Recognition of a Bacterial Ferredoxin by an Antibody Fv

How does one binding surface accommodate both exposed charge and a proline-rich loop? The ferredoxin subunit of bacterial bifunctional 3-phenylpropionate/cinnamic acid dioxygenase presents the two side by side. Its strands carry glutamates, which are costly to remove from water without a polar partner, while the adjoining loops offer histidines, nonpolar side chains and bare backbone.

Target sequence: MGKIKVLNIDDLDNNQSKVINVEDKEIAVFNVDGEFFAIDDKCSHADESLSEGEVYDCKVECPAHGAEFDLKTGEALTPPASKGVTCYKTTTDENSIYIEVEKDA

Starting Fv: VH: QVQLQQSGPRLVRPSQTLSLTCAISGDSLSSTWTAWSWIRQSPSRGLEWLGRTFYFGSWKNDYAVSVKSRITVNPDTSRNQFTLQLNSVTPEDTALYYCARSTVSEDGGYRGFDYWGQGTLVTVSS VL: QSALTQPASVSGSPGQSITISCTGTSSDIGRFNLVSWYQQHPDKAPKVLLYEVSKAPSGVSSRFSGSKSGNTASLTISGLQAEDQADYHCSSFRHRSQWVFGGGTKLTVL

The predicted pose of the binder on its target:
């Protein structure tokens, strides 16, 4: 899969997040001080939405038990998560936020 | 059986660094799903968590906000022990210091501090 | 100044039930259900009684039970016994990977 427009930049204010749907995937998009990050919205440890979690130091805290994930890589940084979540490369142009979603060969 | 054995000086002068060591037997410092903490107890503040070290893909630290600028907790896997360094101490750092283990289940439960060291009373005084 | 507030003391007679409260802010205790309780006898390290509000480790008596509603957790000790005379501490694993403790409660068994 190539580059997909997911939001207008004006749709996502600083320190906010939104869930988008791309090809049946729920993806959380975060604005962190003007940088945009995209990861799977579903916490790998619990059936909870990461877009609803607190963001600090470029990581997000799952609302269930406080498992932390790196927004830049999707890596699980603390228990109880045992594995990370998918991280999607983001790009912007003047007006829009795009993500890259993997395609089957 | 897991045992935590503490060592270190009992008297520290103001402005110096408080250093304590916790040696672990019956478990590995790098055990998955474990964390190794320092906790202190004083009559005026009760129990106070100071910080932890744990292995999760790499060695990680979390520190209490109140001491974050002065504290370091270091693992030593070769000796199966971990240390507390608390810089620039004052008499308010006088307390009974404990090391303690905690575990986390994959179900997301933090199981509290299940094993504690014997405690070390550290006095900060001229 | 503990992040969690406990009564300084409680008392009860053998065979009675007592409850110890633990109250904090939404950030310190309300957000997660990660409350634990510790019993501490004089000159001893604390011993975990309960975790995740109400779960007990192996070997802890079922006379100890726990609950939480909003920002207040409670430890209940039923069938009070002389050996229950001790200090009791609550703790919460709060957001941003911080542990906080209550100020402690001295239980006297009369």
């Amino acid at each position: 899969m190539g580059k997909i427009k997911v939001l207008n930049i004006d749709d996502l204010d600083n320190n906010q997040s939104k869930v988008i749907n791309v090809e049946d995937k729920e993806i959380a998009v975060f604005n962190v001080d003007g940088e945009f990050f995209a990861i799977d919205d579903k916490c790998s440890h619990a059936d909870e939405s990461l877009s609803e979690g607190e963001v600090y130091d470029c990581k997000v805290e799952c609302p269930a038990h406080g498992a932390e994930f790196d927004l830049k890589t999707g890596e699980a940084l603390t228990p109880p998560a045992s594995k990370g979540v998918t991280c999607y490369k983001t790009t912007t142009d003047e007006n829009s936020i795009y993500i890259e979603v993997e395609k089957d060969a | 059986q897991v045992q935590l054995q503490q060592s270190g000086p009992r008297l520290v002068r103001p402005s110096q660094t408080l250093s304590l060591t916790c040696a672990i037997s019956g478990d590995s410092l790098s055990s998955t799903w474990t964390a190794w903490s320092w906790i202190r107890q004083s009559p005026s503040r009760g129990l106070e968590w100071l910080g932890r070290t744990f292995y999760f893909g790499s060695w990680k630290n979390d520190y209490a906000v109140s001491v974050k600028s002065r504290i370091t907790v270091n693992p030593d896997t070769s000796r199966n022990q971990f240390t507390l360094q608390l810089n620039s101490v004052t008499p308010e750092d006088t307390a009974l210091y404990y090391c303690a283990r905690s575990t986390v289940s994959e179900d997301g439960g933090y199981r509290g501090f299940d094993y504690w060291g014997q405690g070390t009373l550290v006095t900060v005084s001229s | 100044q503990s992040a969690l507030t406990q009564p300084a003391s409680v008392s009860g007679s053998p065979g009675q039930s007592i409850t110890i409260s633990c109250t904090g802010t939404s950030s310190d205790i309300g957000r997660f259900n990660l409350v634990s309780w510790y019993q501490q006898h004089p000159d001893k390290a604390p011993k975990v009684l309960l975790y995740e509000v109400s779960k007990a480790p192996s070997g802890v008596s079922s006379r100890f039970s726990g609950s939480k509603s909003g920002n207040t957790a409670s430890l209940t000790i039923s069938g009070l016994q002389a050996e229950d005379q001790a200090d009791y501490h609550c703790s919460s694993f709060r957001h941003r990977s911080q542990w906080v403790f209550g100020g402690g409660t001295k239980l006297t068994v009369l």

All structures and binding effects described here are computed estimates, and none has been tested by experiment. Numbering is sequential along each chain and follows no antibody scheme. Binder residues are identified by VH or VL, and each candidate is compared with its parent, the best design up to that point.

At the outset, VH sets mostly aromatic side chains against the target loop from Ala76 to Ser82. VL covers the region around target His65 and meets the acidic trio Glu54, Glu61 and Glu68.

Candidate 1. Taken alone, VH lysine 60 to phenylalanine is predicted to bind less tightly than the parent. In CDR-H2, the lysine donates a hydrogen bond to the backbone of target Leu77, which a phenyl ring cannot do. The new side chain cannot be placed reliably, however, so the cause of the loss is uncertain. Lysine stays.

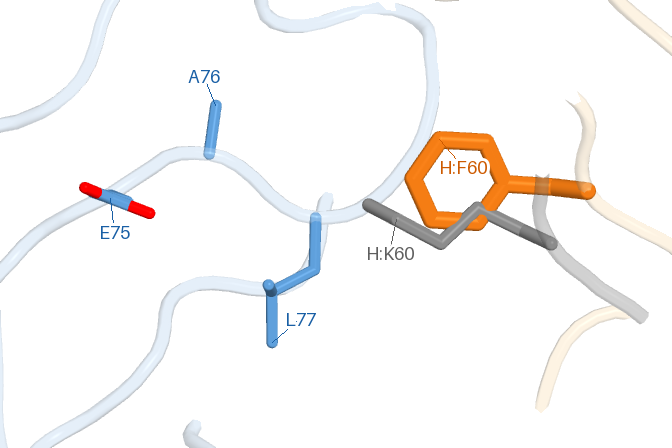
VH lysine 60 to phenylalanine near target Glu75, Ala76 and Leu77, with the old side chain gray, the new one orange and the target residues blue. In every panel, a dashed line is a polar contact in that particular model; a bond that most other predictions lack is treated as absent in the text.

Candidate 2. With VH tyrosine 110 to phenylalanine and VL histidine 95 to serine, the modelled interface binds better. Removing the hydroxyl in CDR-H3 costs a hydrogen bond to the backbone of target Pro79 and leaves the ring without a consistent partner in this model. In CDR-L3, serine keeps the hydrogen bond to target Glu54. Nearby, VL Arg31 gains a salt bridge to target Glu61, VL Phe93 meets target Gly66, and VL Arg96 lies against target Glu54. The smaller serine may let VL settle closer, although neither edit can be credited separately. Both are carried forward.

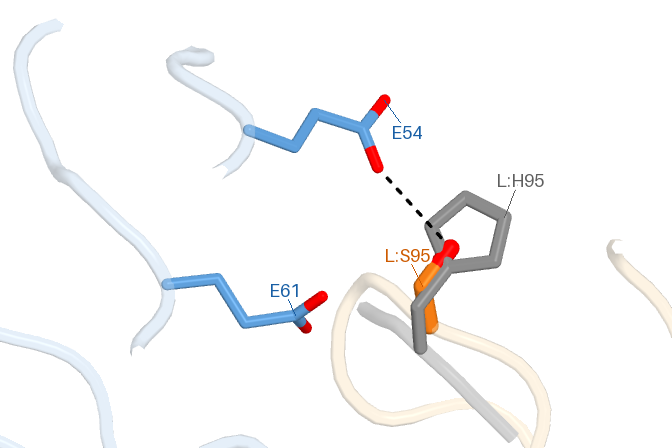
VL histidine 95 to serine, with target Glu54 and Glu61.

Candidate 3. VH phenylalanine 56 to leucine, set against the parent, is computed to bind more strongly. This CDR-H2 residue still rests on target Ala76, Leu77 and Thr78, but exchanges Pro79 for Ser82. VH Gly108 gains a backbone hydrogen bond to target His45, while VH Trp33 leaves target Pro79 and Pro80 and VH Lys60 loses its bond to the target backbone. That bond therefore appears dispensable, and a compact, branched side chain may fit the loop better than a flat ring. This candidate becomes the parent.

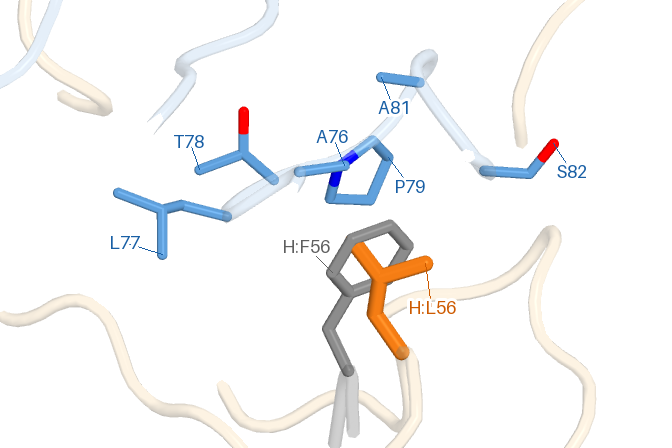
VH phenylalanine 56 to leucine, with target Ala76, Leu77, Thr78, Pro79 and Ser82.

Candidate 4. Changing VL arginine 31 to lysine is expected to leave binding essentially intact. Either cation in CDR-L1 pairs with target Glu54. Lysine also reaches target Glu61, as arginine does in candidate 2, which suggests that the two do much the same job. The parent keeps arginine.

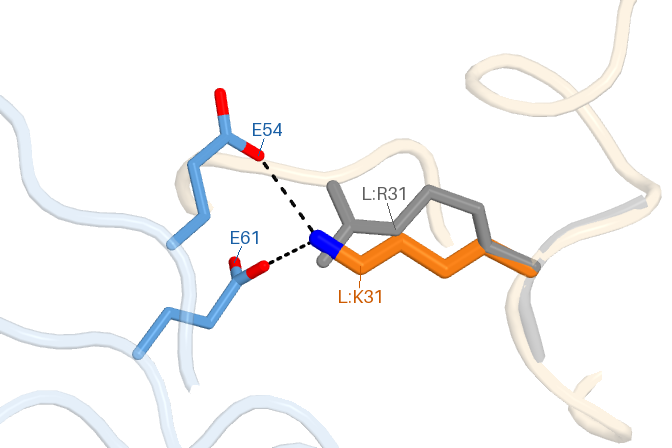
VL arginine 31 to lysine, with target Glu54 and Glu61.

Candidate 5. VH serine 31 to asparagine, together with VL leucine 34 to isoleucine, leaves predicted binding about the same. Neither residue at the CDR-H1 position makes lasting contact with the target, and both isomers in CDR-L1 lie against target His65. Neither edit is adopted.

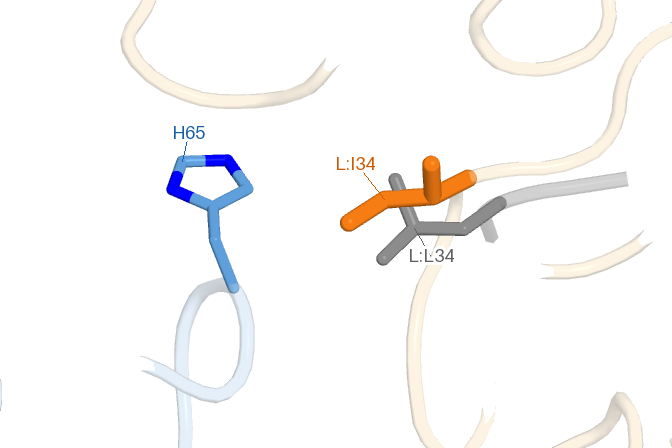
VL leucine 34 to isoleucine, with target His65.

Candidate 6. VL leucine 34 to isoleucine alone ties with the parent in computed binding. The contact with target His65 persists, so the imidazole seems indifferent to where its aliphatic neighbour branches. The result also implies that the VH asparagine in candidate 5 has little effect. Leucine remains.

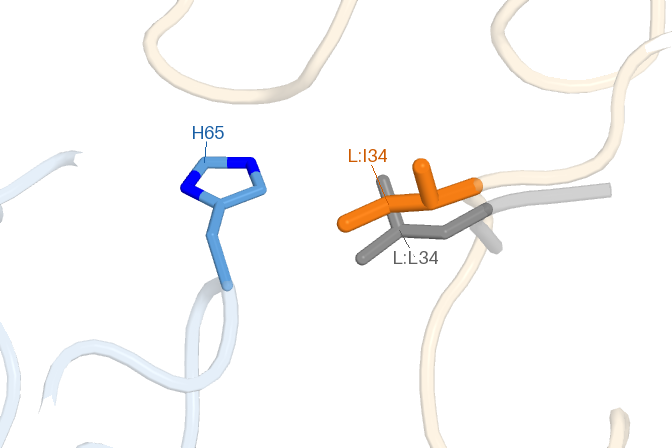
Target His65 beside the edit of VL leucine 34 to isoleucine.

Candidate 7. On its own, VL serine 97 to glycine is expected to bind less tightly than the parent. This CDR-L3 serine holds target Glu68 through both its hydroxyl and its backbone, whereas glycine only grazes target Glu61 and Glu68. Since the backbone bond disappears along with the side chain, added flexibility may compound the loss of the hydroxyl. Serine is retained.

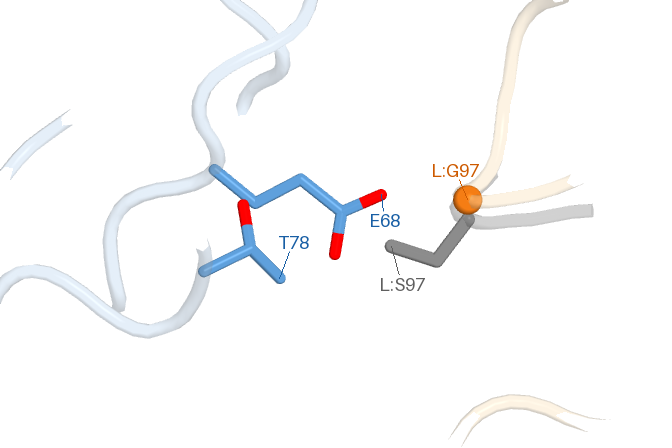
VL serine 97 to glycine, with target Glu68 and Thr78.

Candidate 8. For VH tryptophan 33 to lysine with VH alanine 35 to valine, the interface is predicted to bind better. Both lie in CDR-H1. The tryptophan by now touches only target Ser82, and lysine gives up that contact without finding another. Valine reaches target Pro79, which alanine does not. Nonpolar packing on the proline ring is a plausible source of the gain, but the edits are not tested apart. Both enter the parent.

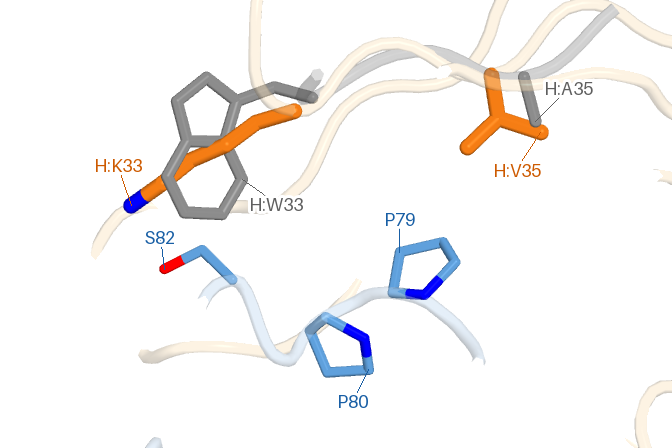
VH tryptophan 33 to lysine and VH alanine 35 to valine, with target Pro79, Pro80 and Ser82.

Candidate 9. Introducing VH leucine 56 to arginine and VH phenylalanine 110 to alanine sharply lowers predicted binding. Arginine abandons target Ala76, Leu77 and Thr78, lying along Pro79 and Ser82 and bonding to the backbone of Ala81. The phenylalanine, which in the present parent covers target Pro79 and Pro80, gives way to a methyl group that holds neither. One new hydrogen bond seems a poor exchange for two nonpolar patches, though each edit's share is unknown. The parent stands.

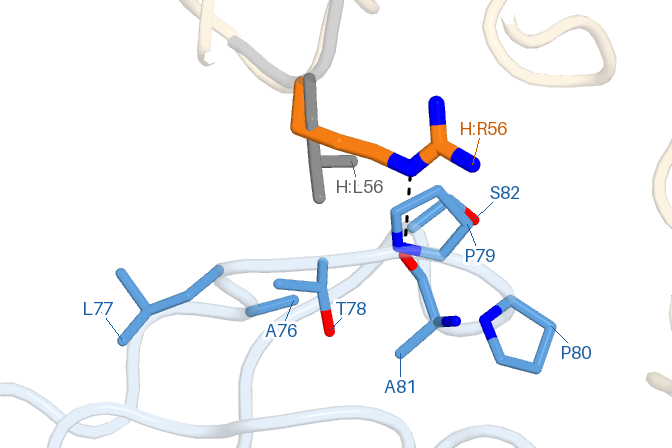
VH leucine 56 to arginine, with the target loop from Ala76 to Ser82.

Candidate 10. VH glycine 108 to isoleucine, paired with VL arginine 96 to tyrosine, weakens modelled binding. In CDR-H3, the glycine's backbone hydrogen bonds to target His45 and His65 vanish, and VH Val35 and VH Phe110 lose their proline contacts. In CDR-L3, tyrosine preserves the packing on target Tyr56 and the backbone bond to target Glu61, but offers Glu54 a neutral hydrogen bond and packing in place of a salt bridge. New contacts from VL Arg31 to target Glu54 and VL Ser95 to target Glu61 do not compensate. A disturbed VH loop, the lost charge or both could be responsible, and neither edit is kept.

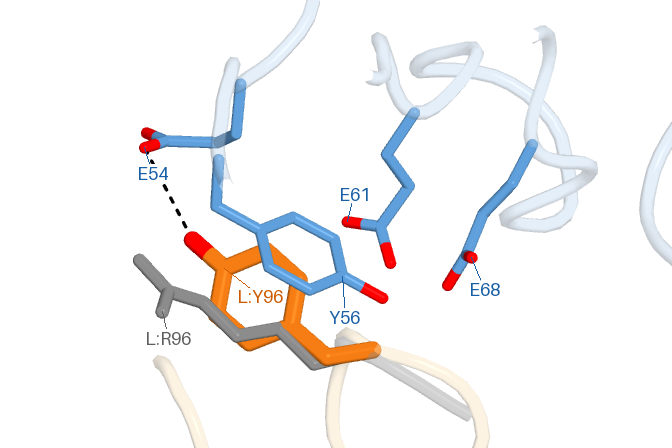
VL arginine 96 to tyrosine, with target Glu54, Tyr56, Glu61 and Glu68.

Candidate 11. VH aspartate 107 to methionine is roughly equivalent to the parent in predicted binding. The CDR-H3 aspartate only brushes target His65, and methionine has similarly faint contact with His45 and His65. VH Gly108 loses its backbone bond to target His65 at no evident cost. The edited side chain seems too peripheral for its charge to matter much, and aspartate stays.

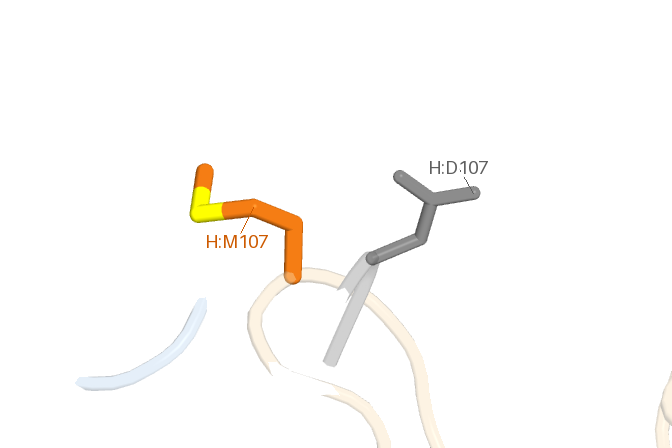
VH aspartate 107 to methionine, with no target residue near enough to be drawn.

Candidate 12. Between VL arginine 96 to serine and the parent, the predicted advantage lies with the parent. Serine still touches target Tyr56 and keeps the backbone bond to target Glu61, but the salt bridge to Glu54 is gone. This single edit points to the value of the ion pair, a reading that also fits the tyrosine in candidate 10. Arginine is retained.

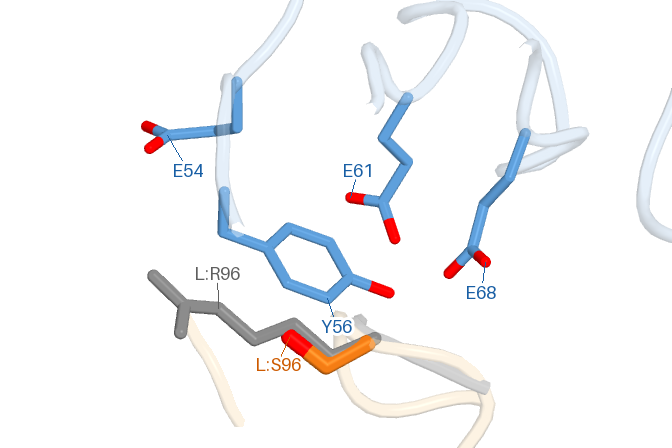
VL arginine 96 to serine, with target Glu54, Tyr56, Glu61 and Glu68.

Candidate 13. Taken alone, VH glycine 108 to glutamate is expected to bind about as tightly as the parent. The backbone bond to target His45 survives, while the bond to His65 and the contact of VH Phe110 with target Pro80 are lost. The position can thus accept a side chain. Glutamate may allow a backbone shape that the β-branched isoleucine of candidate 10 resists, although that candidate's second edit clouds the comparison. Glycine stays.

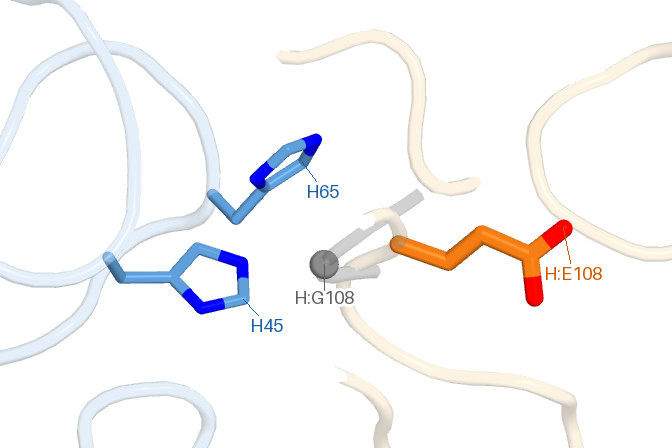
VH glycine 108 to glutamate, with target His45 and His65.

Candidate 14. With VH arginine 52 to serine and VH leucine 56 to methionine, the computed interface binds worse. Methionine touches the same four target residues as leucine, but serine, also in CDR-H2, loses the arginine's packing on target Pro79. VL Phe93 also parts from target Gly66. Uncovering the proline is a reasonable explanation, yet a penalty from the more flexible methionine cannot be excluded. Neither edit is carried forward.

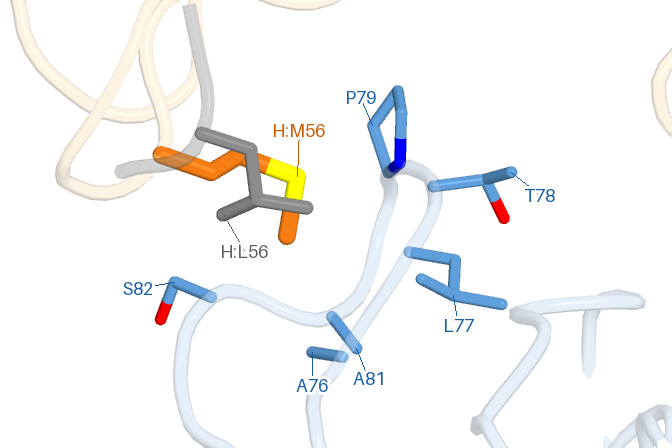
VH leucine 56 to methionine, with target Ala76, Leu77, Thr78, Pro79 and Ser82.

The best design overall is candidate 8. It carries VH tryptophan 33 to lysine, alanine 35 to valine, phenylalanine 56 to leucine and tyrosine 110 to phenylalanine, along with VL histidine 95 to serine. Its predicted binding is far better than that of the starting Fv, and its interface is modelled with moderate confidence.

Final Fv: VH: QVQLQQSGPRLVRPSQTLSLTCAISGDSLSSTKTVWSWIRQSPSRGLEWLGRTFYLGSWKNDYAVSVKSRITVNPDTSRNQFTLQLNSVTPEDTALYYCARSTVSEDGGFRGFDYWGQGTLVTVSS VL: QSALTQPASVSGSPGQSITISCTGTSSDIGRFNLVSWYQQHPDKAPKVLLYEVSKAPSGVSSRFSGSKSGNTASLTISGLQAEDQADYHCSSFRSRSQWVFGGGTKLTVL

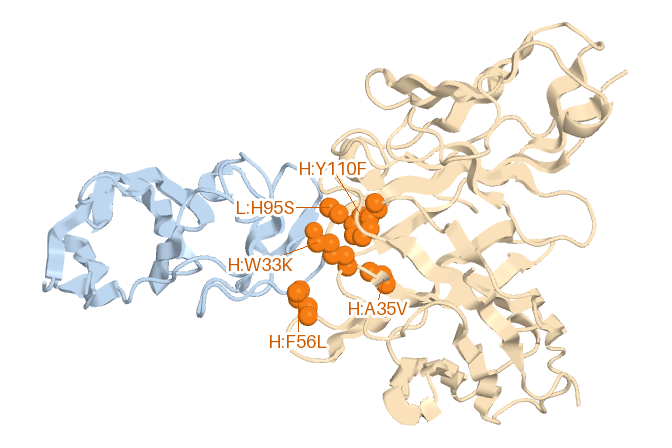
The final complex, with the target pale blue, the binder pale orange and the side chains that differ from the start as orange spheres.

Against the proline-rich loop, the predictions favor close nonpolar packing. VH Leu56 fits target Ala76 to Thr78 and Ser82, while VH Val35, Arg52, Phe54, Val104 and Phe110 together surround target Pro79 and Pro80. At the edge, VH Lys60 lies on target Leu77 and pairs with Glu75 in the final model. The target histidines are met by the backbone of VH Gly108 and, at His65, by VL Phe32 and an aliphatic residue at VL position 34.

Against the acidic strands, the predictions favor cations and hydrogen-bond donors: VL Arg96 and either arginine or lysine at VL position 31 for target Glu54, and VL Ser97 for target Glu68. They disfavor removing the charge at VL position 96, placing glycine at VL position 97 or phenylalanine at VH position 60, and above all combining a charged residue at VH position 56 with loss of the ring at VH position 110.